Antibody variants against a stress-response A/B barrel protein

The surface this antibody Fv covers is made of helices and neighbouring loops, with nonpolar side chains lying among charged ones. It belongs to a stress-response A/B barrel domain-containing protein from Eubacteriales.

Target sequence: MVKHLVMWNFREDFPEEKKEEMAKEADARLKALVGQIKGLTYAEMKRNRLPGSSRDLLLVSELETVEDLEAYQTHPLHVAVANEVIKPAACDRVCFDYEM

Starting Fv: VH: EVQLLESGGGLVQPGGSLRLSCAASGFTFSSYFMSWVRQAPGKGLEWVSSINQGGDYTYYADSVKGRFTISRDNSKNTLYLQMNSLRAEDTAVYYCARDDYLNPLGEFDDDVWGQGTTVTVSS VL: QAVLTQPASLSASPGASASLTCTLRSGFSVSFRIIYWYQQKPGSPPQYLLRYFEDSYKQQGSGVPSRFSGSKDASANAGILLISGLQSEDEADYYCMIVHNVVQVFGGGTKLTVL

The predicted pose of the binder on its target:
């Protein structure tokens, strides 16, 4: 099992009033990929609302194998969510992966 | 200059087959999703099929699923559409399109369309 | 049950503005979708005009005049193509498109007449 964690900030000029709805949309679309992409067993987008965090958004995902993680990152269904919802609103991407 | 040139259209009887080609130049072909979009006479645009950069993921409109096969040869910078069991409703101009929407590299480029090739399915 | 609905035709005078709408069916929200716009003149392939997600995330096609712009009307669940300062060469068919799970969905197109 591989845990795939990705964090972002909202883009500076992204409207404040749309941030919560963006995070909910991203969460729903990422969850819908579970069972559609080989080896993807969990996906969740969380929005940070606490003032001390260095990032605004967190993707928590789990994949069965490292090979599944590699395929997931370029899978067209995942790339569609990334390009349609995440990239328009988010920047400063960092990633942390570990085996469980 | 980015260019897409379709070929292989023609007149074919119902139930026949035809293979379309799209020659690409002026960009790194292997870095882009490619699509086929068609337009029947006097009608609007209809997406037909898409293929990812490596050719290992393909997608089809319900109207063509099981009859059409999209493929690509990245060594020849060429996109293909194999059309089998053709029907009168497949009569259209077929456009090859470079699809930047699904490009994972993150830089915006224009969508680019070819000039189209005409397929006529008629007895 | 078309996903995208566009008016079949629209007329406007030279120098005026035209506002072309692209309405998403119930169950699709305009708010978190990139709306793509294409122009097609008779006998020619479609030409990419622009894409619009938000004022902060949009892209104008190469060589497309700044008088073409995108926006959204969230209350109408619609994308909008605004063409200001209409010229006779703007007479064309205009298509909107969205991508949903790698599937491209086109509107039916609007024929713009410049009188």
């Amino acid at each position: 099992m591989v845990k795939h964690l990705v964090m972002w900030n909202f883009r500076e000029d992204f409207p404040e009033e749309k941030k919560e709805e963006m995070a909910k949309e991203a969460d729903a679309r990422l969850k819908a990929l579970v069972g559609q992409i080989k080896g993807l067993t969990y996906a969740e987008m969380k929005r940070n609302r606490l003032p001390g965090s260095s990032r605004d958004l967190l993707l928590v995902s789990e994949l069965e194998t490292v090979e599944d993680l590699e395929a997931y990152q370029t899978h067209p269904l995942h790339v569609a969510v990334a390009n349609e919802v995440i990239k328009p609103a988010a920047c400063d991407r960092v990633c942390f992966d570990y085996e469980m | 200059e980015v260019q897409l040139l379709e070929s292989g259209g023609g007149l074919v009887q119902p139930g026949g087959s035809l293979r379309l080609s799209c020659a690409a130049s002026g960009f790194t072909f292997s870095s882009y999703f490619m699509s086929w979009v068609r337009q029947a006479p006097g009608k609007g645009l209809e997406w037909v099929s898409s293929i990812n950069q490596g050719g290992d993921y393909t997608y089809y409109a319900d109207s063509v699923k099981g009859r059409f096969t999209i493929s690509r040869d990245n060594s020849k910078n060429t996109l293909y559409l194999q059309m089998n069991s053709l029907r009168a409703e497949d009569t259209a101009v077929y456009y090859c399109a470079r699809d930047d929407y699904l490009n994972p590299l993150g830089e915006f480029d224009d969508d680019v369309w070819g000039q189209g090739t005409t397929v006529t399915v008629s007895s | 049950q078309a996903v995208l609905t566009q008016p079949a035709s629209l007329s406007a005078s030279p120098g005026a503005s035209a506002s072309l709408t692209c309405t998403l069916r119930s169950g699709f929200s305009v708010s978190f979708r990139i709306i793509y716009w294409y122009q097609q003149k008779p006998g020619s392939p479609p030409q990419y005009l622009l894409r619009y997600f938000e004022d902060s995330y949009k892209q104008q096609g190469s060589g497309v005049p700044s008088r073409f712009s995108g926006s959204k009307d969230a209350s109408a669940n619609a994308g909008i193509l605004l063409i200001s300062g209409l010229q006779s060469e703007d007479e064309a068919d205009y298509y909107c498109m969205i991508v949903h799970n790698v599937v491209q969905v086109f509107g039916g197109g609007t024929k713009l007449t410049v009188l």

All structures and shifts in binding described here are computed, and none has been checked by experiment. Numbering is sequential along each chain. Binder residues carry VH or VL, and residues with no chain label are the target's.

At the start, VH gathers around P76 and reaches along the helix to E84. VL covers E21, M22 and E25 with CDR-L1, and R11, D13, K18, K87 and P88 with CDR-L2. Each variant is built on and compared with the template, the best design so far.

The first variant combines VH N103V, VH G106A, VL F32Y and VL N101L, and it ranks worse. VL F32 rests against E21, M22 and E25 in the template, while the other three residues only graze the target. The variant cannot be placed reliably, and no single change can be blamed.

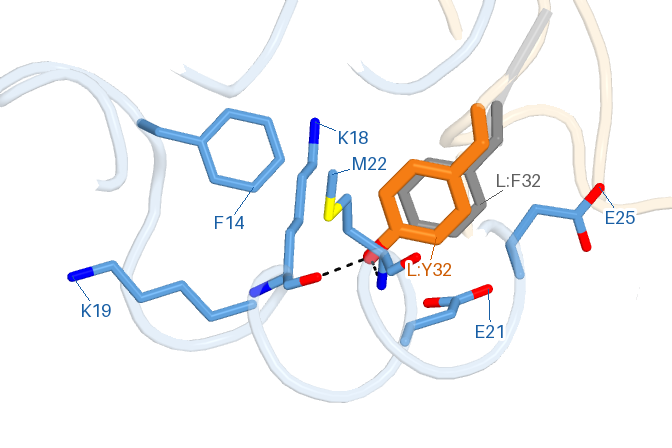
VL F32Y near E21, M22 and E25, with the old side chain in gray, the new one in orange and target residues in blue. The close-ups each come from a single predicted structure, whose polar contacts are dashed; the text follows the consensus of the predictions, so the two can differ.

With VL F32Y alone, predicted affinity decreases. Tyrosine adds only a hydroxyl to the ring that lies against M22, yet the modelled binding mode becomes uncertain. The site may lack room for that group, or a partner to hydrogen bond with it.

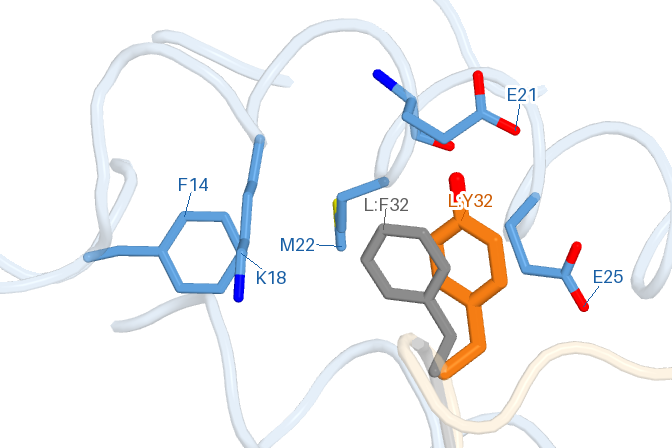
VL F32Y laid onto the template's pose, beside F14, E21, M22 and E25.

VL F32D also ranks worse, and its placement is unreliable. Aspartate gives up the nonpolar ring and would bring a negative charge near E21 and E25, so lost packing and repulsion are both plausible causes.

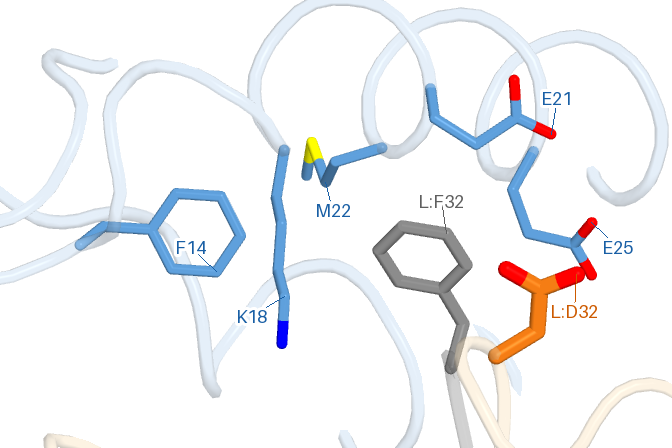
VL F32D overlaid on the template's pose, with K18, E21, M22 and E25.

Pairing VL F32R with VL S56H reduces predicted binding. Arginine might seem to suit the nearby glutamates, but it replaces a nonpolar contact with M22. Histidine enlarges VL S56, which sits against D13 and makes a backbone hydrogen bond to R11. No dependable structure emerges, and either change could be responsible.

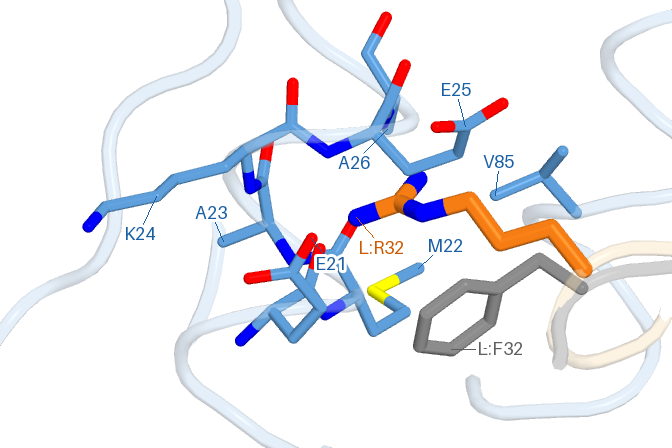
VL F32R laid onto the template's pose, near E21, M22 and E25.

For VL F32Y with VL V102I, predicted affinity is lower. VL V102 touches P76 and L77, and isoleucine would add a little nonpolar bulk there. This does not make up for the tyrosine, and the complex is again poorly defined.

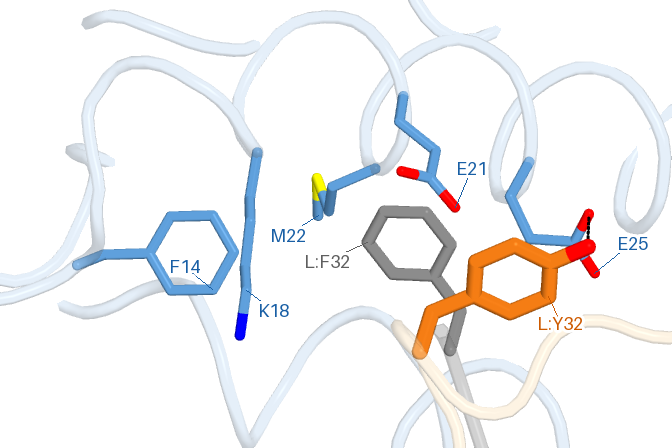
VL F32Y among F14, K18, E21, M22 and E25.

VL V99A ranks far better and becomes the template. This CDR-L3 position only brushes E84 before and after, so its own contacts do not explain the result. New packing appears elsewhere: VH N52 on P76, VL E54 on P15 and VL H100 on R29. The smaller side chain may let the surrounding loops settle closer to the target.

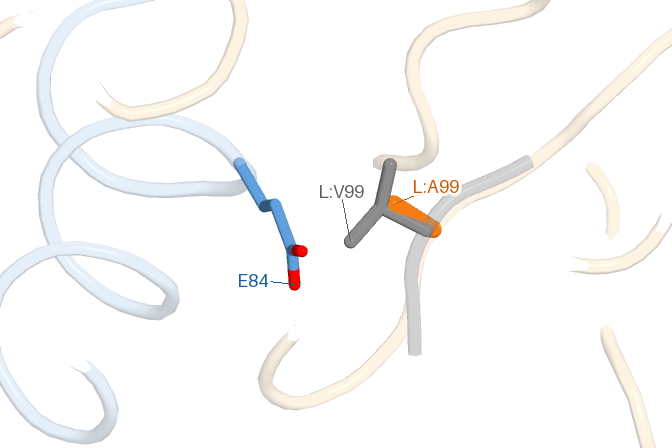
VL V99A beside E84.

VH L102M together with VL S29N is predicted to be advantageous, and both changes are carried forward. In CDR-H3, leucine covers V79 and A80, and the longer, flexible methionine reaches P76 as well. VL N29 just reaches E21, where serine had no lasting contact. Elsewhere, VL R33 gains a salt bridge to E25 and VL I34 meets P88, while VL S56 loses its packing on D13. Fuller coverage of the nonpolar patch is a plausible reason, though neither change is tested alone.

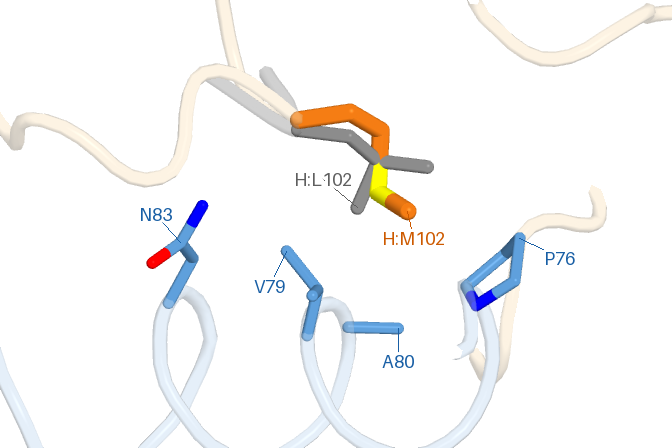
VH L102M with P76, V79, A80 and N83.

The combination of VH M102L, VL Y57V, VL H100Y and VL V102K ranks far worse and has no trustworthy placement. In the template, VH M102 and VL V102 both contact P76, VL H100 lies against R29, and VL Y57 spans R11, K87 and P88. Losing that broad ring or putting a charge beside the proline could each be costly, but the effects cannot be separated.

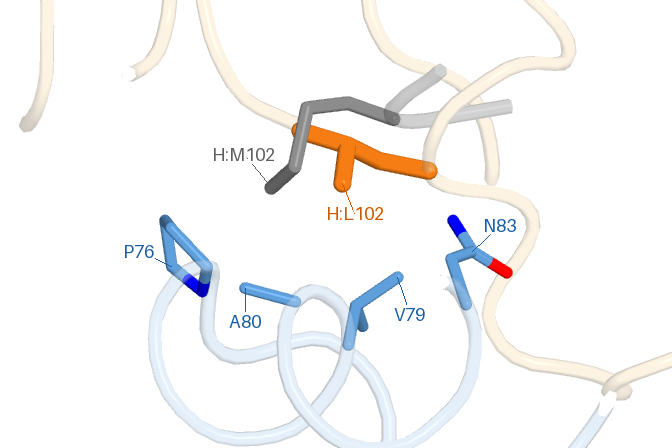
VH M102L with P76, V79, A80 and N83.

VL F53A is predicted to be damaging. Alanine still touches P88 but offers far less surface than the ring, which probably matters against a proline. The interface also shifts: VH Y101 picks up A80 and E84 and VH P104 bonds to K87, while VH N52 leaves P76, VH N103 loses its backbone hydrogen bond to N83, and VL F32 leaves K18.

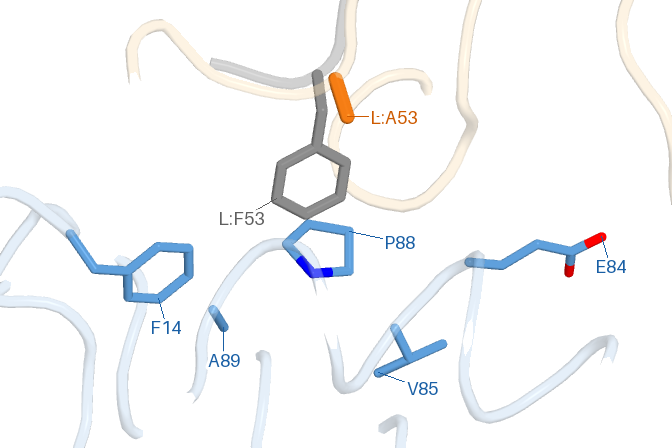
VL F53A near F14, P88 and A89.

With VH G106R, predicted binding is essentially unchanged, and the template stays. Glycine and arginine alike only skim K87, although the bond from VH N103 to N83 is lost. The position seems peripheral enough to accept a long, charged side chain.

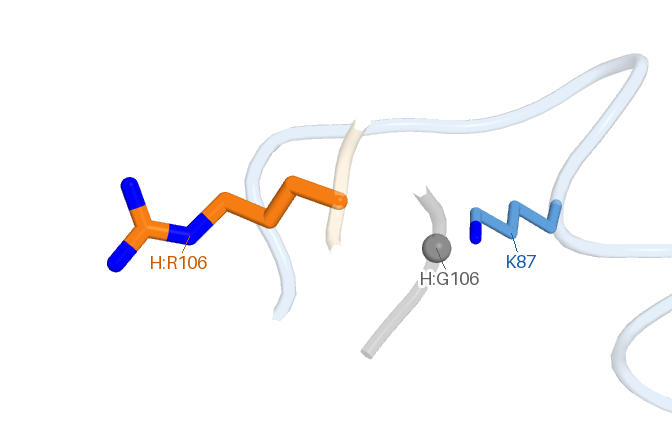
VH G106R beside K87.

When VH Y57R, VL S31G, VL F53L and VL S56Y come together, predicted affinity decreases sharply. The template has the ring of VH Y57 on H75 and P76, the ring of VL F53 on P88, VL S31 on K18 and VL S56 close to D13. The variant's geometry is uncertain. Removing aromatic partners from both prolines may explain the result, but the serine changes could contribute.

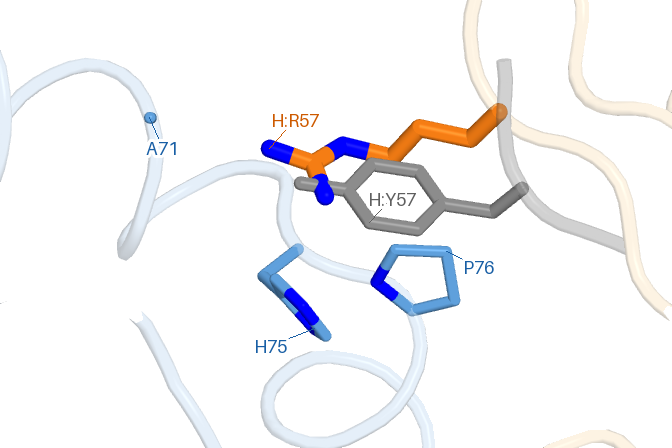
VH Y57R near A71, H75 and P76.

A variant carrying VH N52D, VL N29S, VL F32L and VL E54S ranks better and becomes the template. VL L32 keeps the contacts with E21, M22 and E25 and trades K18 for F14, a nonpolar neighbour that suits leucine. VL S54 gives up the packing on P15 and the salt bridge to K18, VH D52 eases away from P76, and the restored VL S29 remains marginal. Backbone hydrogen bonds form from VH P104 to K87 and from VL S56 to D13. The credit belongs to the set, which shows that a design can lose a salt bridge and still rank better.

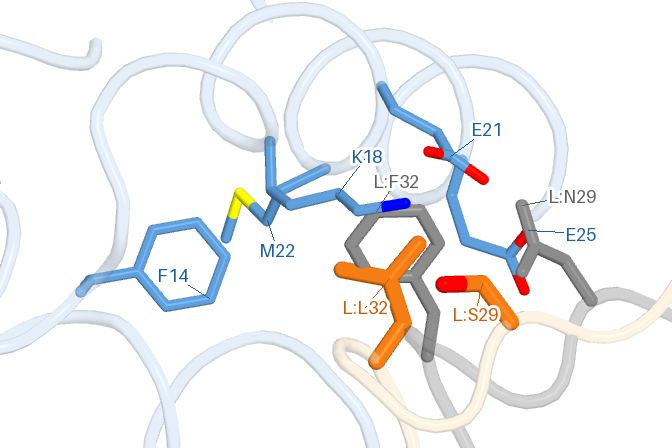
VL F32L and VL N29S with F14, K18, E21, M22 and E25.

VL I34M with VL F53L is predicted to be highly damaging. Methionine loses the hold that isoleucine had on P88, and leucine keeps only P88 where phenylalanine also reached F14 and A89. VL L32 also parts from F14, VL Y57 parts from R11, and VL S56 loses its backbone bond to D13. Both replacements are nonpolar, which suggests that shape matters here too.

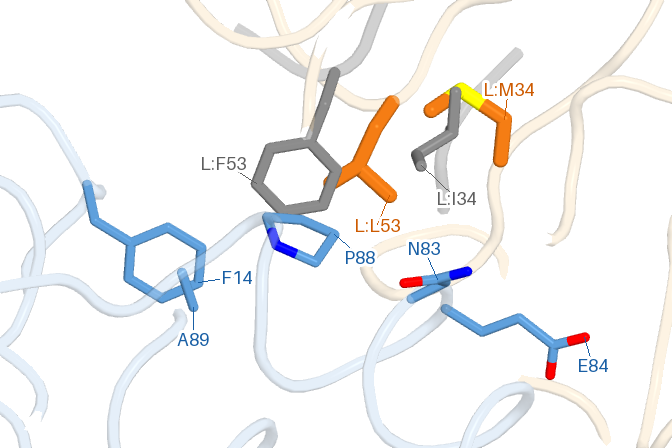
VL F53L and VL I34M near F14, P88 and A89.

Predicted binding is reduced by the set VH M102L, VH N103V, VH P104N and VL S54E. The three CDR-H3 positions lose their close packing on P76, V79 and A80 and their backbone bonds to N83 and K87, and VH Y101 loses its bond to N83. VL E54 restores the K18 salt bridge, and other VH residues pick up P76 and V79, but this apparently does not compensate. Replacing the proline may also loosen the loop.

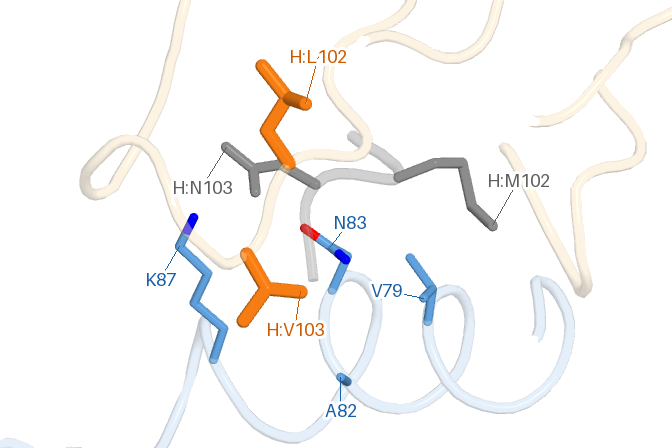
VH M102L and VH N103V near V79, N83 and K87, with the template laid onto the variant's pose.

With VH M102S and VL Y57I, predicted affinity is much lower. The short, polar serine has no lasting contact where methionine covered P76, V79 and A80. Isoleucine retains R11 and P88 but misses K87, and the backbone bonds from VH N103 to N83 and VL S56 to D13 disappear. Reduced packing at either site could be the cause.

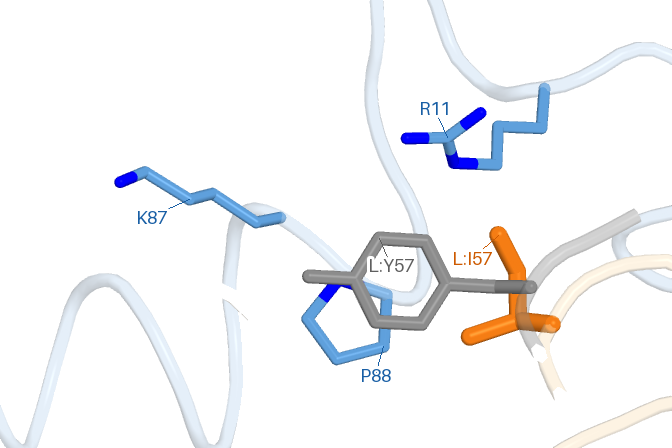
VL Y57I with R11, K87 and P88.

VL Y57N plus VL N101D ranks far worse. Asparagine hardly reaches P88, whereas tyrosine lay across R11, K87 and P88. VL D101 turns a hydrogen bond with R29 into a salt bridge and keeps the backbone bond to E84, but places its negative charge near that glutamate. Lost packing, repulsion or both may outweigh the new ion pair.

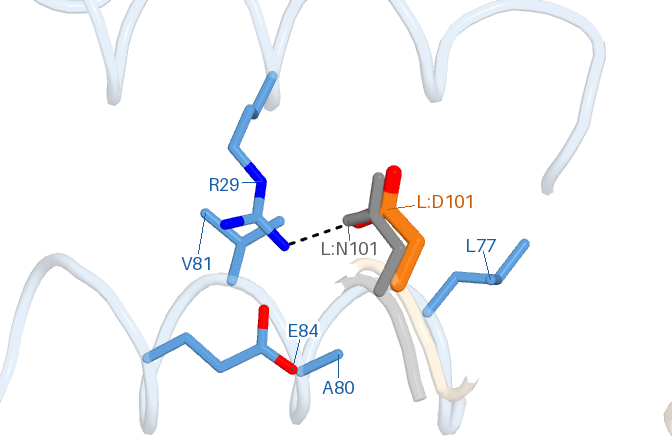
VL N101D near R29, L77 and E84.

VL S56R lowers predicted affinity. Arginine keeps the backbone bond to D13, packs against it and adds a salt bridge to E12. However, serine's additional hydrogen bond to D13 is lost, as is the bond from VH P104 to K87. A short, well-placed hydrogen bond may be worth more here than an ion pair on a flexible side chain.

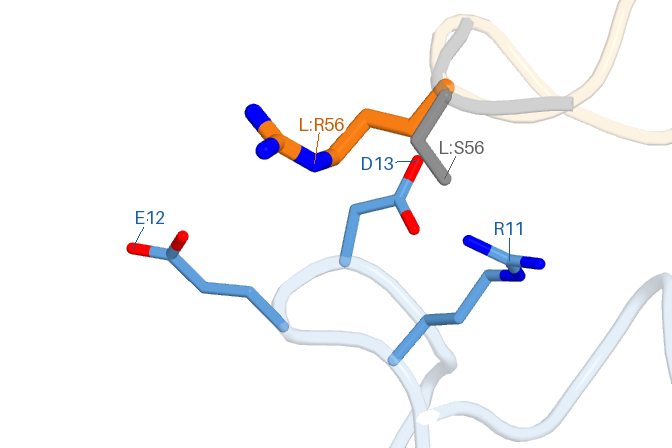
VL S56R beside R11, E12 and D13.

The best design overall carries VH N52D, VH L102M, VL F32L, VL E54S and VL V99A. It ranks far better than the start, and its interface is predicted with confidence.

Final Fv: VH: EVQLLESGGGLVQPGGSLRLSCAASGFTFSSYFMSWVRQAPGKGLEWVSSIDQGGDYTYYADSVKGRFTISRDNSKNTLYLQMNSLRAEDTAVYYCARDDYMNPLGEFDDDVWGQGTTVTVSS VL: QAVLTQPASLSASPGASASLTCTLRSGFSVSLRIIYWYQQKPGSPPQYLLRYFSDSYKQQGSGVPSRFSGSKDASANAGILLISGLQSEDEADYYCMIAHNVVQVFGGGTKLTVL

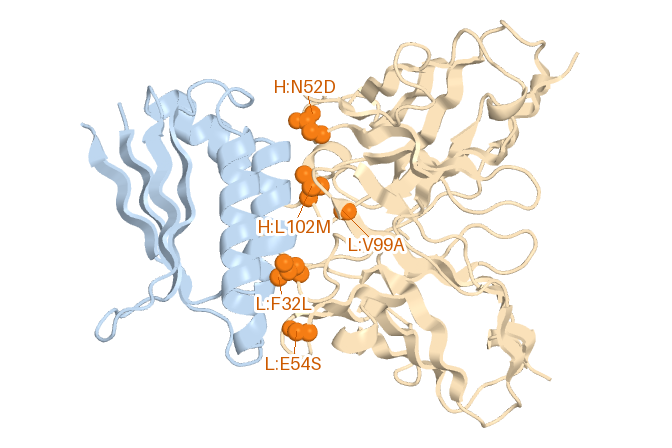
The whole final complex, with the target in pale blue, the binder in pale orange and side chains that differ from the start as orange spheres.

On the VH side, the predictions favor nonpolar cover for P76, V79 and A80. The rings of VH F33, VH Y57 and VH Y59 surround P76, a long nonpolar side chain such as VH M102 spans the patch, and VH Y101, VH N103 and VH P104 make backbone hydrogen bonds to N83 and K87.

On the VL side, they favor the aromatic VL F53 and VL Y57 together with VL I34 around P88, and a nonpolar residue such as leucine at VL 32, facing F14 and M22. Alanine is preferred to valine at VL 99, the only gain traced to a single change. Polar contacts complete the interface: VL S56 with D13, VL R33 with E25, and a neutral VL N101 between R29 and E84.

Single changes argue against tyrosine or aspartate at VL 32, alanine at VL 53 and arginine at VL 56. Combined changes suggest, less directly, avoiding smaller residues at VL 57 and VH 102 or a reworked CDR-H3 tip. Across these variants, the predictions favor keeping fitted packing and hydrogen bonds over trading them for a salt bridge.